The starting design was an antibody Fv, a heavy and a light variable domain, set against a YCII-related domain-containing protein.

Target sequence: MKYVLYYQSAPDVLEKAPIHGPAHRAYWREFLKNGSLLMIGPFANPEEGAMGIFTTREAAEAFAKEDPFVLNGVVTNWLVREWCECVIPE

Starting design: VH: QVQLVESGGGVVQPGGSLRLSCAASGFTFKKYAMHWVRQVPGKGLEWVAIIFQSGKDKYYADSVQGRFTISRDNSKKTLFLRMNSLRAEDTAVYYCAKAESYFLYLDYWGQGTLVTVSS VL: DIQMTQSPSTLSASVGDRVTITCRASQGIDMFLAWYQQKPGKAPKLLIYKASNLESGVPSRFSGSGSGTEFTLTITSLQPEDFATYYCQQTEPGTTFGQGTKVEIK

The two are predicted to dock like this:
Amino acid sequence: MKYVLYYQSAPDVLEKAPIHGPAHRAYWREFLKNGSLLMIGPFANPEEGAMGIFTTREAAEAFAKEDPFVLNGVVTNWLVREWCECVIPE
Amino acid sequence: QVQLVESGGGVVQPGGSLRLSCAASGFTFKKYAMHWVRQVPGKGLEWVAIIFQSGKDKYYADSVQGRFTISRDNSKKTLFLRMNSLRAEDTAVYYCAKAESYFLYLDYWGQGTLVTVSS
Amino acid sequence: DIQMTQSPSTLSASVGDRVTITCRASQGIDMFLAWYQQKPGKAPKLLIYKASNLESGVPSRFSGSGSGTEFTLTITSLQPEDFATYYCQQTEPGTTFGQGTKVEIK
């Protein structure tokens, strides 16, 4: 079981994301280091949004609440979905 | 096909001013951040400035801060660099470069325009 | 500012050699690194983006690896057209280039 955090991009995401990117990445490093964040990034078209994969719902929600991208309006909304992975990479 | 064409280079005296232009075509200009990068002949690349899509957010290298102004006209698909208080160390080839939309790597470059600052 | 340090500054090699160039960042930059090739009198050309992704039209003998602070550009079988200067760049705002690595004919 994994927990997928989905972000909805703001209309001006292409301008704002690079500007707030360094703070956002410094923030995600904490969650990568403690193992609660597994993967994160935008979709190939960042206007479509972004996602992160977490080991717990609590970590995903805590991440979103203080993420510089949320706080600075780079993304306008977020939600967490439970993801039942059927294939586990070696 | 993406094309970036710089113009406005030339010889100028120390303390003088110059305005560079970069005409862009083959992509939606207003969707991308744009850079100026310079290179002293025989030397390495030096980043000069970036301007984001709306033209509001701009960042400069310390060596040019307060002397150079980057700007853009999205309706004319043109990038500009106004250079004031020019010094001999500003002598370089100046490249216009297009950034990728999110990761900002420089996927397309112009051919450059030479600026020479000499007495 | 994040400082980018390339090594070596100059590299002598023969056609067919495996060439390795390293780039070190003064602080973590994740995968926000690009590699460029420049031939004399020409503009730089993008080779590698996001540390390891090959730009379209770049030969498969070029590859990039690394993340964080240490990155490598590798050419597995050097060709005559590969004698050039190579630059790394950290691509976050306030971007910086390495000082370059010139690959010369031995």

All structures and outcomes here are model predictions, untested by experiment. Numbering is sequential along each chain; binder residues are marked heavy or light, and unmarked residues are the target's.

The binder sat on a mostly helical surface. In CDR-H2, heavy Phe52 lay against Glu15, Pro18 and Ile19, while heavy Gln53 and Ser54 hydrogen-bonded to the Leu14 backbone and to Glu15, respectively. CDR-H3 covered Leu14, Ala17, Pro18, Pro46 and the strand residue Pro42. Light Asp30 and Glu92 both paired with Arg25, the former also reaching Arg29, and light Phe32 rested on Arg25.

The first variant combined light Glu92Asp and Pro93Met in CDR-L3, which rendered the binder more potent in the prediction. The glutamate had paired only with Arg25; the shorter aspartate bridged both Arg25 and Arg29 and added a backbone hydrogen bond to Arg25. Light Asp30 traded its Arg25 salt bridge for a hydrogen bond to Trp28. Light position 93 merely grazed the target before and after, so the rearranged charge network was a plausible, though not isolated, cause. This became the running best.

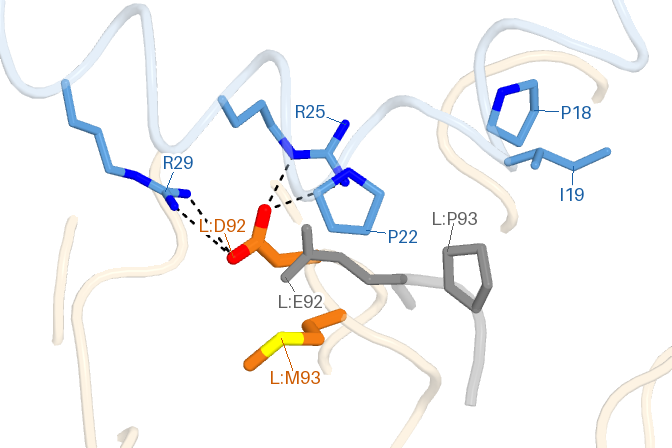
Light Glu92Asp and Pro93Met near Pro22, Arg25 and Arg29, with old side chains gray, new ones orange and target residues blue. In every panel, a dashed line is a polar contact in that particular model; only those that persist from model to model count as bonds in the text.

With the running best as the baseline, heavy Lys31Arg and Ser101Asn with light Met31Ile raised predicted affinity. In CDR-H1, the lysine had only brushed Glu47, whereas arginine, with its broad guanidinium group, formed a salt bridge that may have helped. Heavy Asn101 kept the Leu14 contact, heavy Tyr102 exchanged Pro46 for Phe69, and light position 31 stayed off the target. All three changes were carried forward.

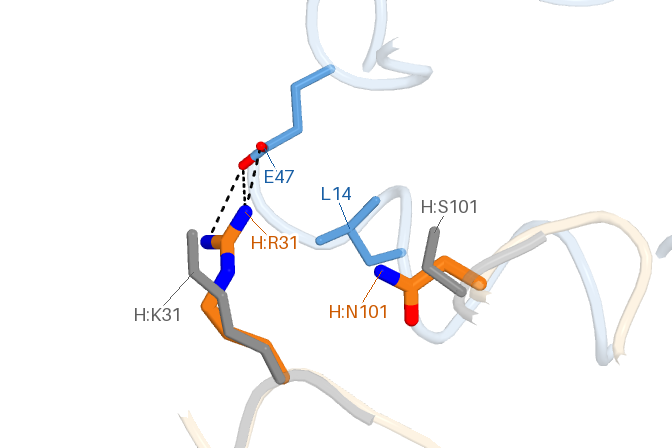
Heavy Ser101Asn and Lys31Arg with Leu14 and Glu47.

Per the model, binding after heavy Arg31Gly and Tyr102Val with light Gly28Tyr moved sharply downward. Glycine gave up the Glu47 salt bridge. Valine touched Pro42 and Pro46 but missed the tyrosine's partners Ala17 and Phe69, and heavy Phe103 came off Pro42. Light Tyr28, like the glycine it replaced, only skimmed Arg29. The running best stood.

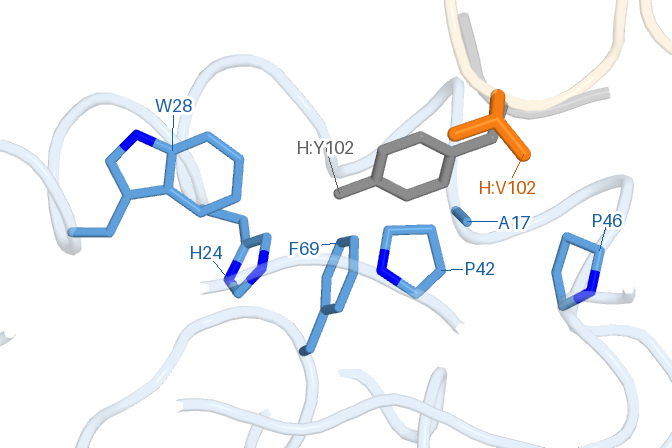
Heavy Tyr102Val among Ala17, Pro42, Pro46 and Phe69.

Following heavy Phe103Asn and Leu104Gly, the modeled complex was far less stable. These CDR-H3 side chains had covered Pro42 and Pro18, whose rings suit nonpolar partners. The variant could not be placed reliably, perhaps because both hydrophobic contacts went at once, and it was dropped.

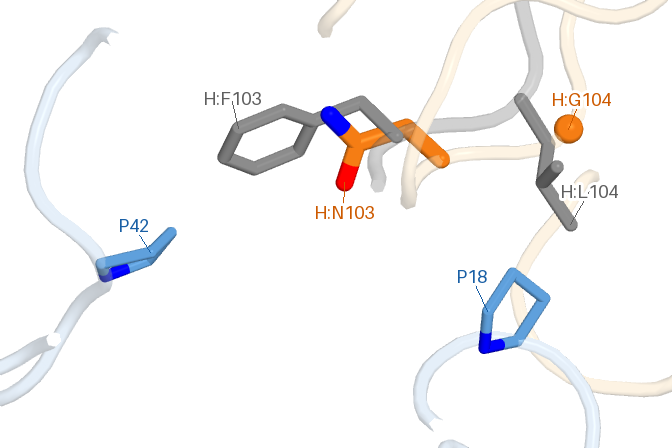
Heavy Phe103Asn and Leu104Gly with Pro18 and Pro42.

From what the model said, heavy Phe52Ala with Asp57His likely diminished binding. Histidine replaced a like-charge approach to Glu15 with a hydrogen bond and still touched Ile19. Alanine, however, kept only Glu15, losing Pro18 and Ile19. The lost packing seemed to outweigh the electrostatic relief, and neither change was kept.

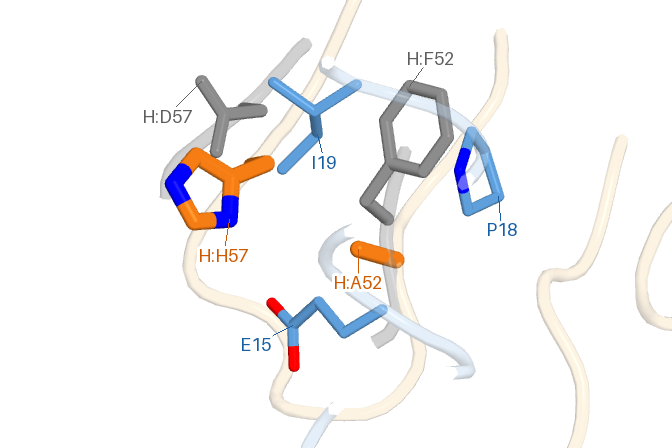
Heavy Phe52Ala and Asp57His beside Glu15, Pro18 and Ile19.

Modeled next was heavy Phe52Leu with light Ile29Asn and Asp30Arg, which appeared to impair binding severely. No dependable pose emerged. Light Ile29 had been peripheral, but an arginine replacing Arg29's acidic partner could invite repulsion, and the heavy-chain ring was gone too. The set was discarded.

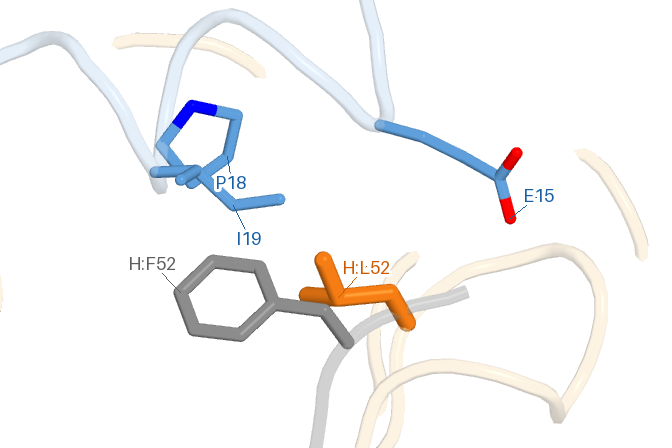
Heavy Phe52Leu with Glu15, Pro18 and Ile19.

Heavy Arg31Leu and Asn101Leu with light Ile31Met rendered the binder much less potent, as computed. Uncharged heavy Leu31 lost Glu47. Heavy Leu101 still met Leu14, but its neighbors' contacts changed: heavy Tyr102 left Ala17 and Phe69 for Pro46, and heavy Phe103 left Pro42. Either the missing salt bridge or the disturbed loop could have been responsible. Nothing was retained.

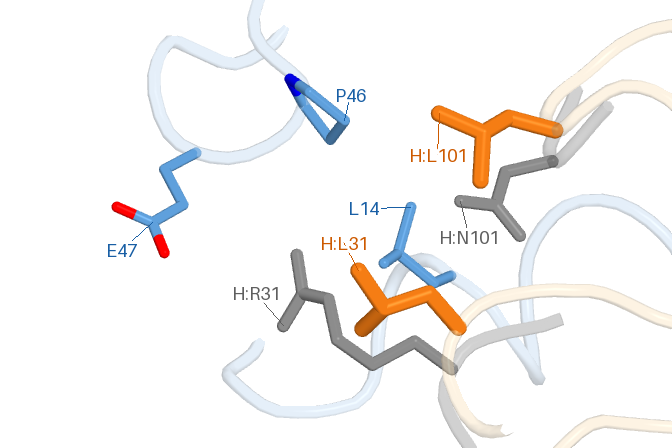
Heavy Asn101Leu and Arg31Leu near Leu14, Pro46 and Glu47.

Against the running best, heavy Ser54Gln with light Phe32Gly greatly lowered predicted affinity. The serine had made two hydrogen bonds to Glu15, and the CDR-L1 phenylalanine had by now leaned on both Arg25 and Trp28. With a contact point altered in each chain, the pose became uncertain, and the pair was set aside.

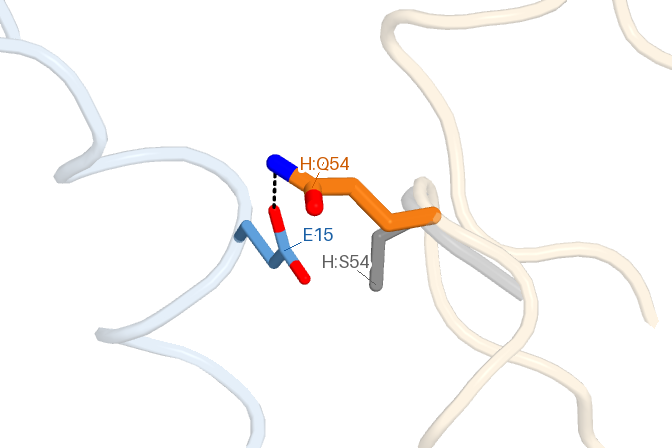
Heavy Ser54Gln next to Glu15.

Per the model, heavy Arg31Lys, Phe52Trp and Phe103Ile moved binding far downward. The original residues had engaged Glu47, the Glu15–Pro18–Ile19 patch and Pro42. Each replacement kept its chemical class, yet no trustworthy placement resulted, suggesting that shape mattered as well. The running best was unchanged.

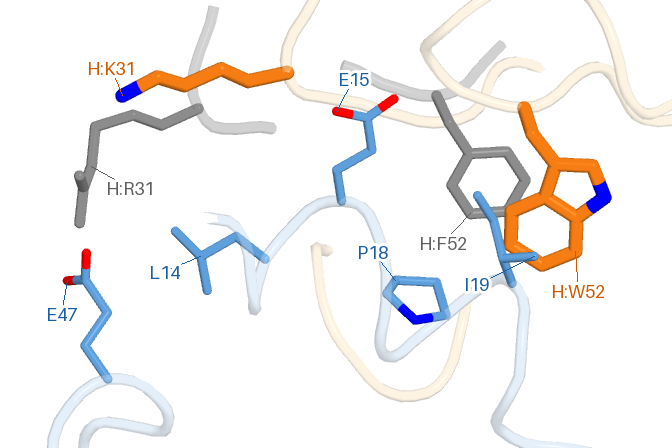
Heavy Phe52Trp and Arg31Lys with Glu15, Pro18, Ile19 and Glu47.

Following heavy Ser54Leu alone, the complex was predicted to be much less stable. Leucine rested against Glu15, but both the side-chain and backbone hydrogen bonds disappeared. A carboxylate is poorly served by a greasy neighbor, and the small hydroxyl-bearing residue seemed to fit it closely. Serine stayed.

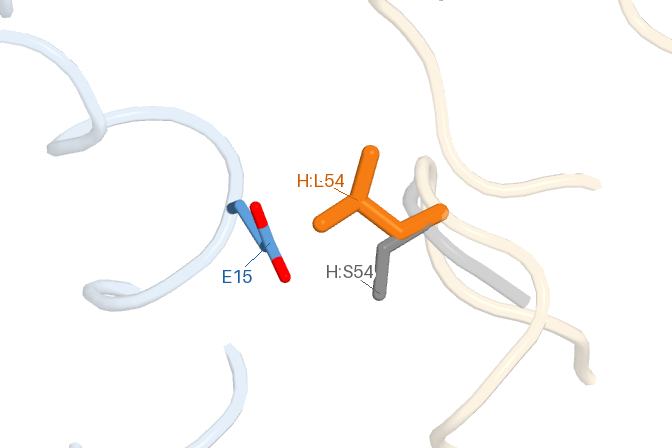
Heavy Ser54Leu next to Glu15.

From what the model said, heavy Asn101Tyr with light Asp92Tyr likely diminished binding greatly. One ring replaced a compact residue beside Leu14, and the other removed the charge that paired with Arg25 and Arg29. Without a credible pose, crowding and charge loss could not be told apart. Both changes were left behind.

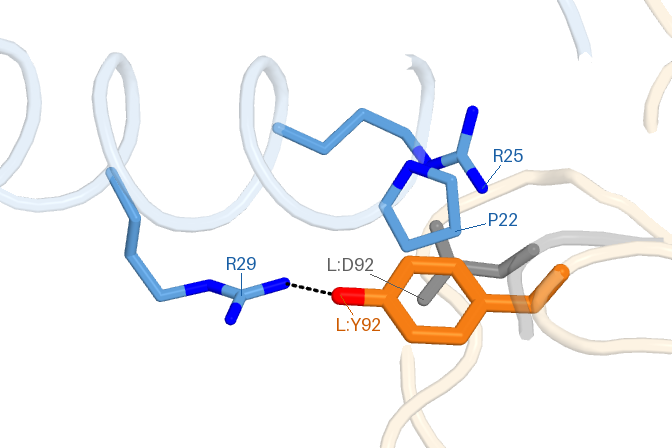
Light Asp92Tyr near Pro22, Arg25 and Arg29.

The next variant modeled, heavy Arg31Lys and Phe52Leu with light Phe32Leu, appeared to impair binding heavily. Lysine, although positive, did not hold Glu47. Heavy Leu52 kept Pro18 and Ile19 but lost Glu15, light Leu32 kept Arg25 but lost Trp28, and heavy Tyr102 swapped Phe69 for Pro46. Each leucine covered less than the ring before it, and the variant was not adopted.

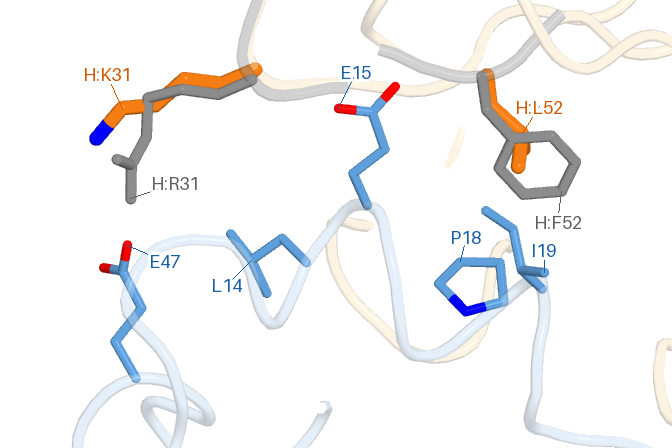
Heavy Phe52Leu and Arg31Lys with Glu15, Pro18, Ile19 and Glu47.

Heavy Tyr102Phe rendered the binder less potent in the prediction. The ring still lay on Ala17 and Pro42 but no longer reached Phe69. Since only the hydroxyl was removed, it probably extended or positioned the side chain, although it had shown no hydrogen bond to the target. Tyrosine was kept.

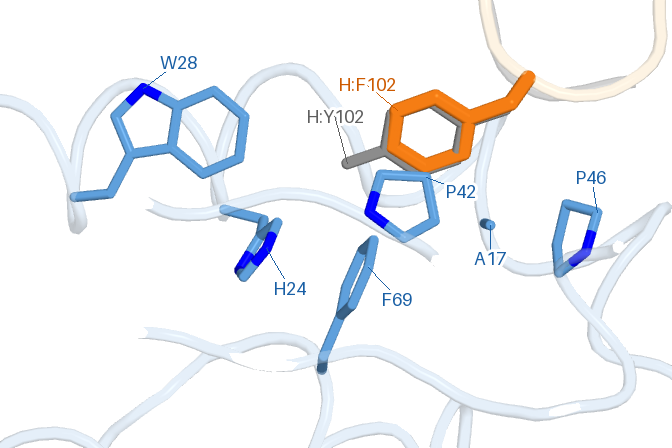
Heavy Tyr102Phe among Ala17, Pro42, Pro46 and Phe69.

With the running best as the baseline, light Leu33Phe raised predicted affinity. Neither residue made lasting contact with the target, so the contacts did not explain the gain. The larger side chain may have supported CDR-L1 from behind, next to light Phe32. This became the running best.

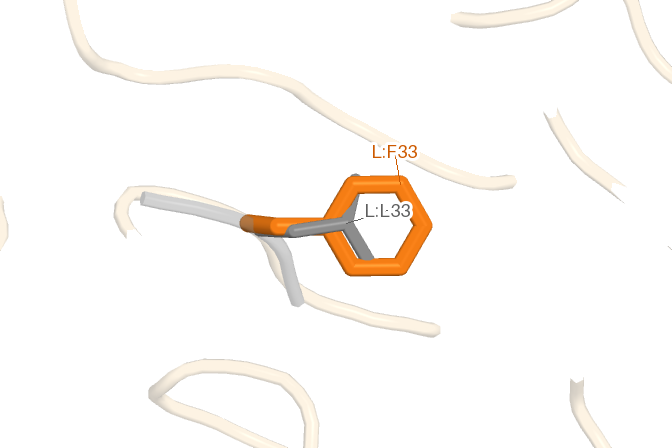
Light Leu33Phe, with no target residue close enough to be drawn.

Per the model, binding after light Asp30Gln moved neither up nor down appreciably. Aspartate had hydrogen-bonded to Trp28 and formed a salt bridge with Arg29; glutamine lay against Trp28 and hydrogen-bonded to Arg29, while light Phe32 lost Trp28. A neutral polar group apparently sufficed here, but aspartate remained in the running best.

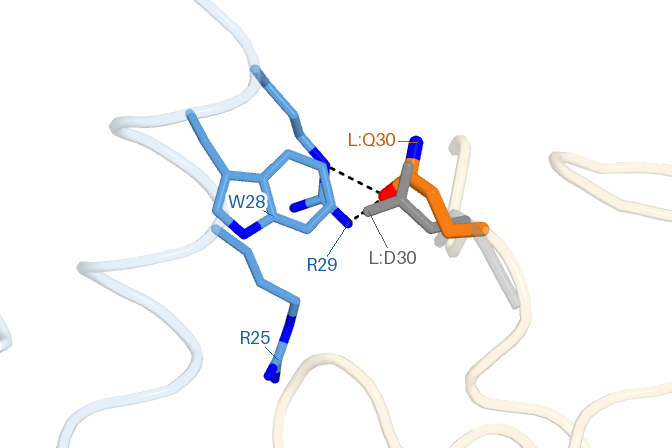
Light Asp30Gln with Arg25, Trp28 and Arg29.

Following heavy Asn101Leu, Tyr102Leu and Phe103Val, the computed complex was far less stable. Heavy Leu101 kept Leu14. Heavy Leu102 touched Leu14, Pro42 and Pro46 but gave up Ala17 and Phe69, and heavy Val103 fell short of Pro42. Hydrophobicity without the rings' reach seemed insufficient, and the earlier loop was retained.

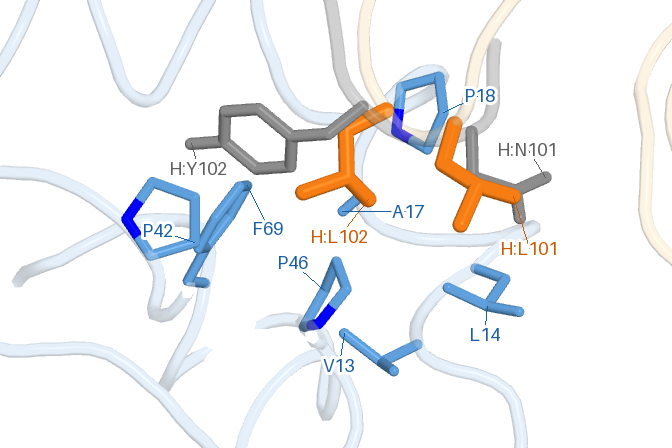
Heavy Tyr102Leu and Asn101Leu with Leu14, Ala17, Pro42, Pro46 and Phe69.

From what the model said, light Phe32Val, Thr91His and Asp92Tyr likely weakened binding drastically. All three positions had faced Arg25, the threonine only marginally. Losing both the aromatic cover and the negative charge there might explain why the binder found no clear placement. These changes were dropped.

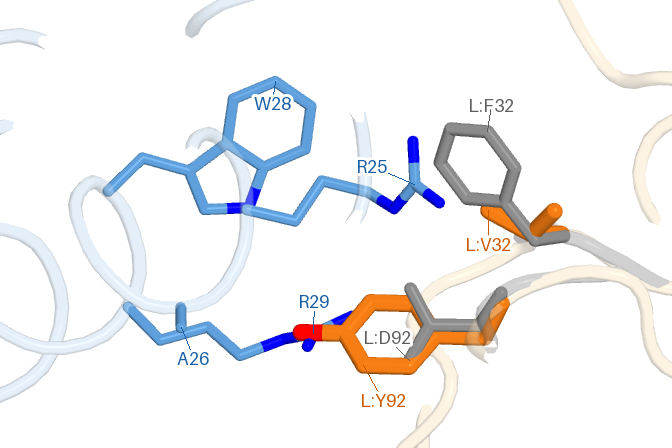
Light Asp92Tyr and Phe32Val near Arg25, Trp28 and Arg29, with the variant laid onto the earlier design's pose.

Heavy Phe52Asn, modeled on its own, appeared to impair binding. Asparagine hydrogen-bonded to Glu15 but abandoned Pro18 and Ile19, and heavy Asp57 moved away from Glu15 and Ile19. As with the alanine variant, a new polar bond apparently did not repay the lost nonpolar contact. Phenylalanine stayed.

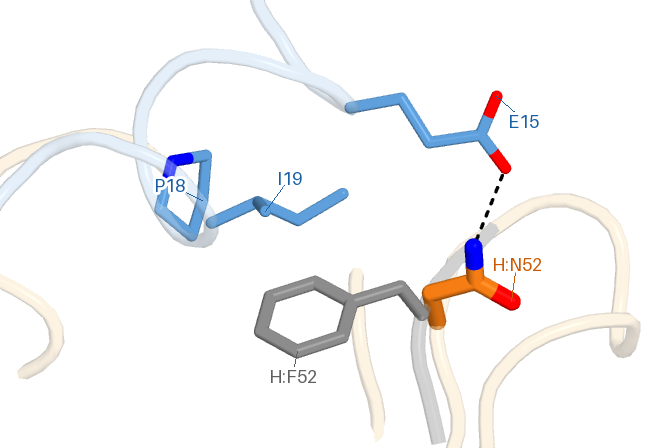
Heavy Phe52Asn beside Glu15, Pro18 and Ile19.

The best design overall carried heavy Lys31Arg and Ser101Asn with light Met31Ile, Leu33Phe, Glu92Asp and Pro93Met. It was predicted to bind far better than the start, with a confidently modeled interface.

Final design: VH: QVQLVESGGGVVQPGGSLRLSCAASGFTFKRYAMHWVRQVPGKGLEWVAIIFQSGKDKYYADSVQGRFTISRDNSKKTLFLRMNSLRAEDTAVYYCAKAENYFLYLDYWGQGTLVTVSS VL: DIQMTQSPSTLSASVGDRVTITCRASQGIDIFFAWYQQKPGKAPKLLIYKASNLESGVPSRFSGSGSGTEFTLTITSLQPEDFATYYCQQTDMGTTFGQGTKVEIK

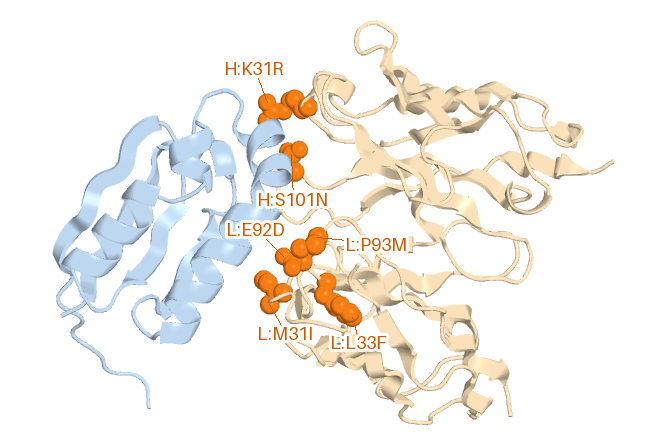
The final complex, with the target pale blue, the binder pale orange and side chains that differ from the start as orange spheres.

For this target, the predictions favored aromatic rings on the nonpolar patches and well-fitted polar partners for the charges. Single changes gave the firmest evidence: phenylalanine at heavy 52 over Pro18 and Ile19, serine at heavy 54 for Glu15, tyrosine at heavy 102 spanning Ala17, Pro42 and Phe69, and phenylalanine at light 33, outside the interface. Combined changes pointed, less certainly, to arginine at heavy 31 for Glu47, aspartate at light 92 for Arg25 and Arg29, phenylalanine at light 32 over Arg25 and Trp28, and hydrophobic heavy Phe103 and Leu104 on the prolines. Light 30 accepted aspartate or glutamine.

The predictions disfavored shrinking the contacting rings, trading their packing for a hydrogen bond, and putting leucine in the serine's place against Glu15. Variants with bulkier residues at heavy 101, or without the charge at heavy 31 or light 92, also fared badly, though always alongside other changes.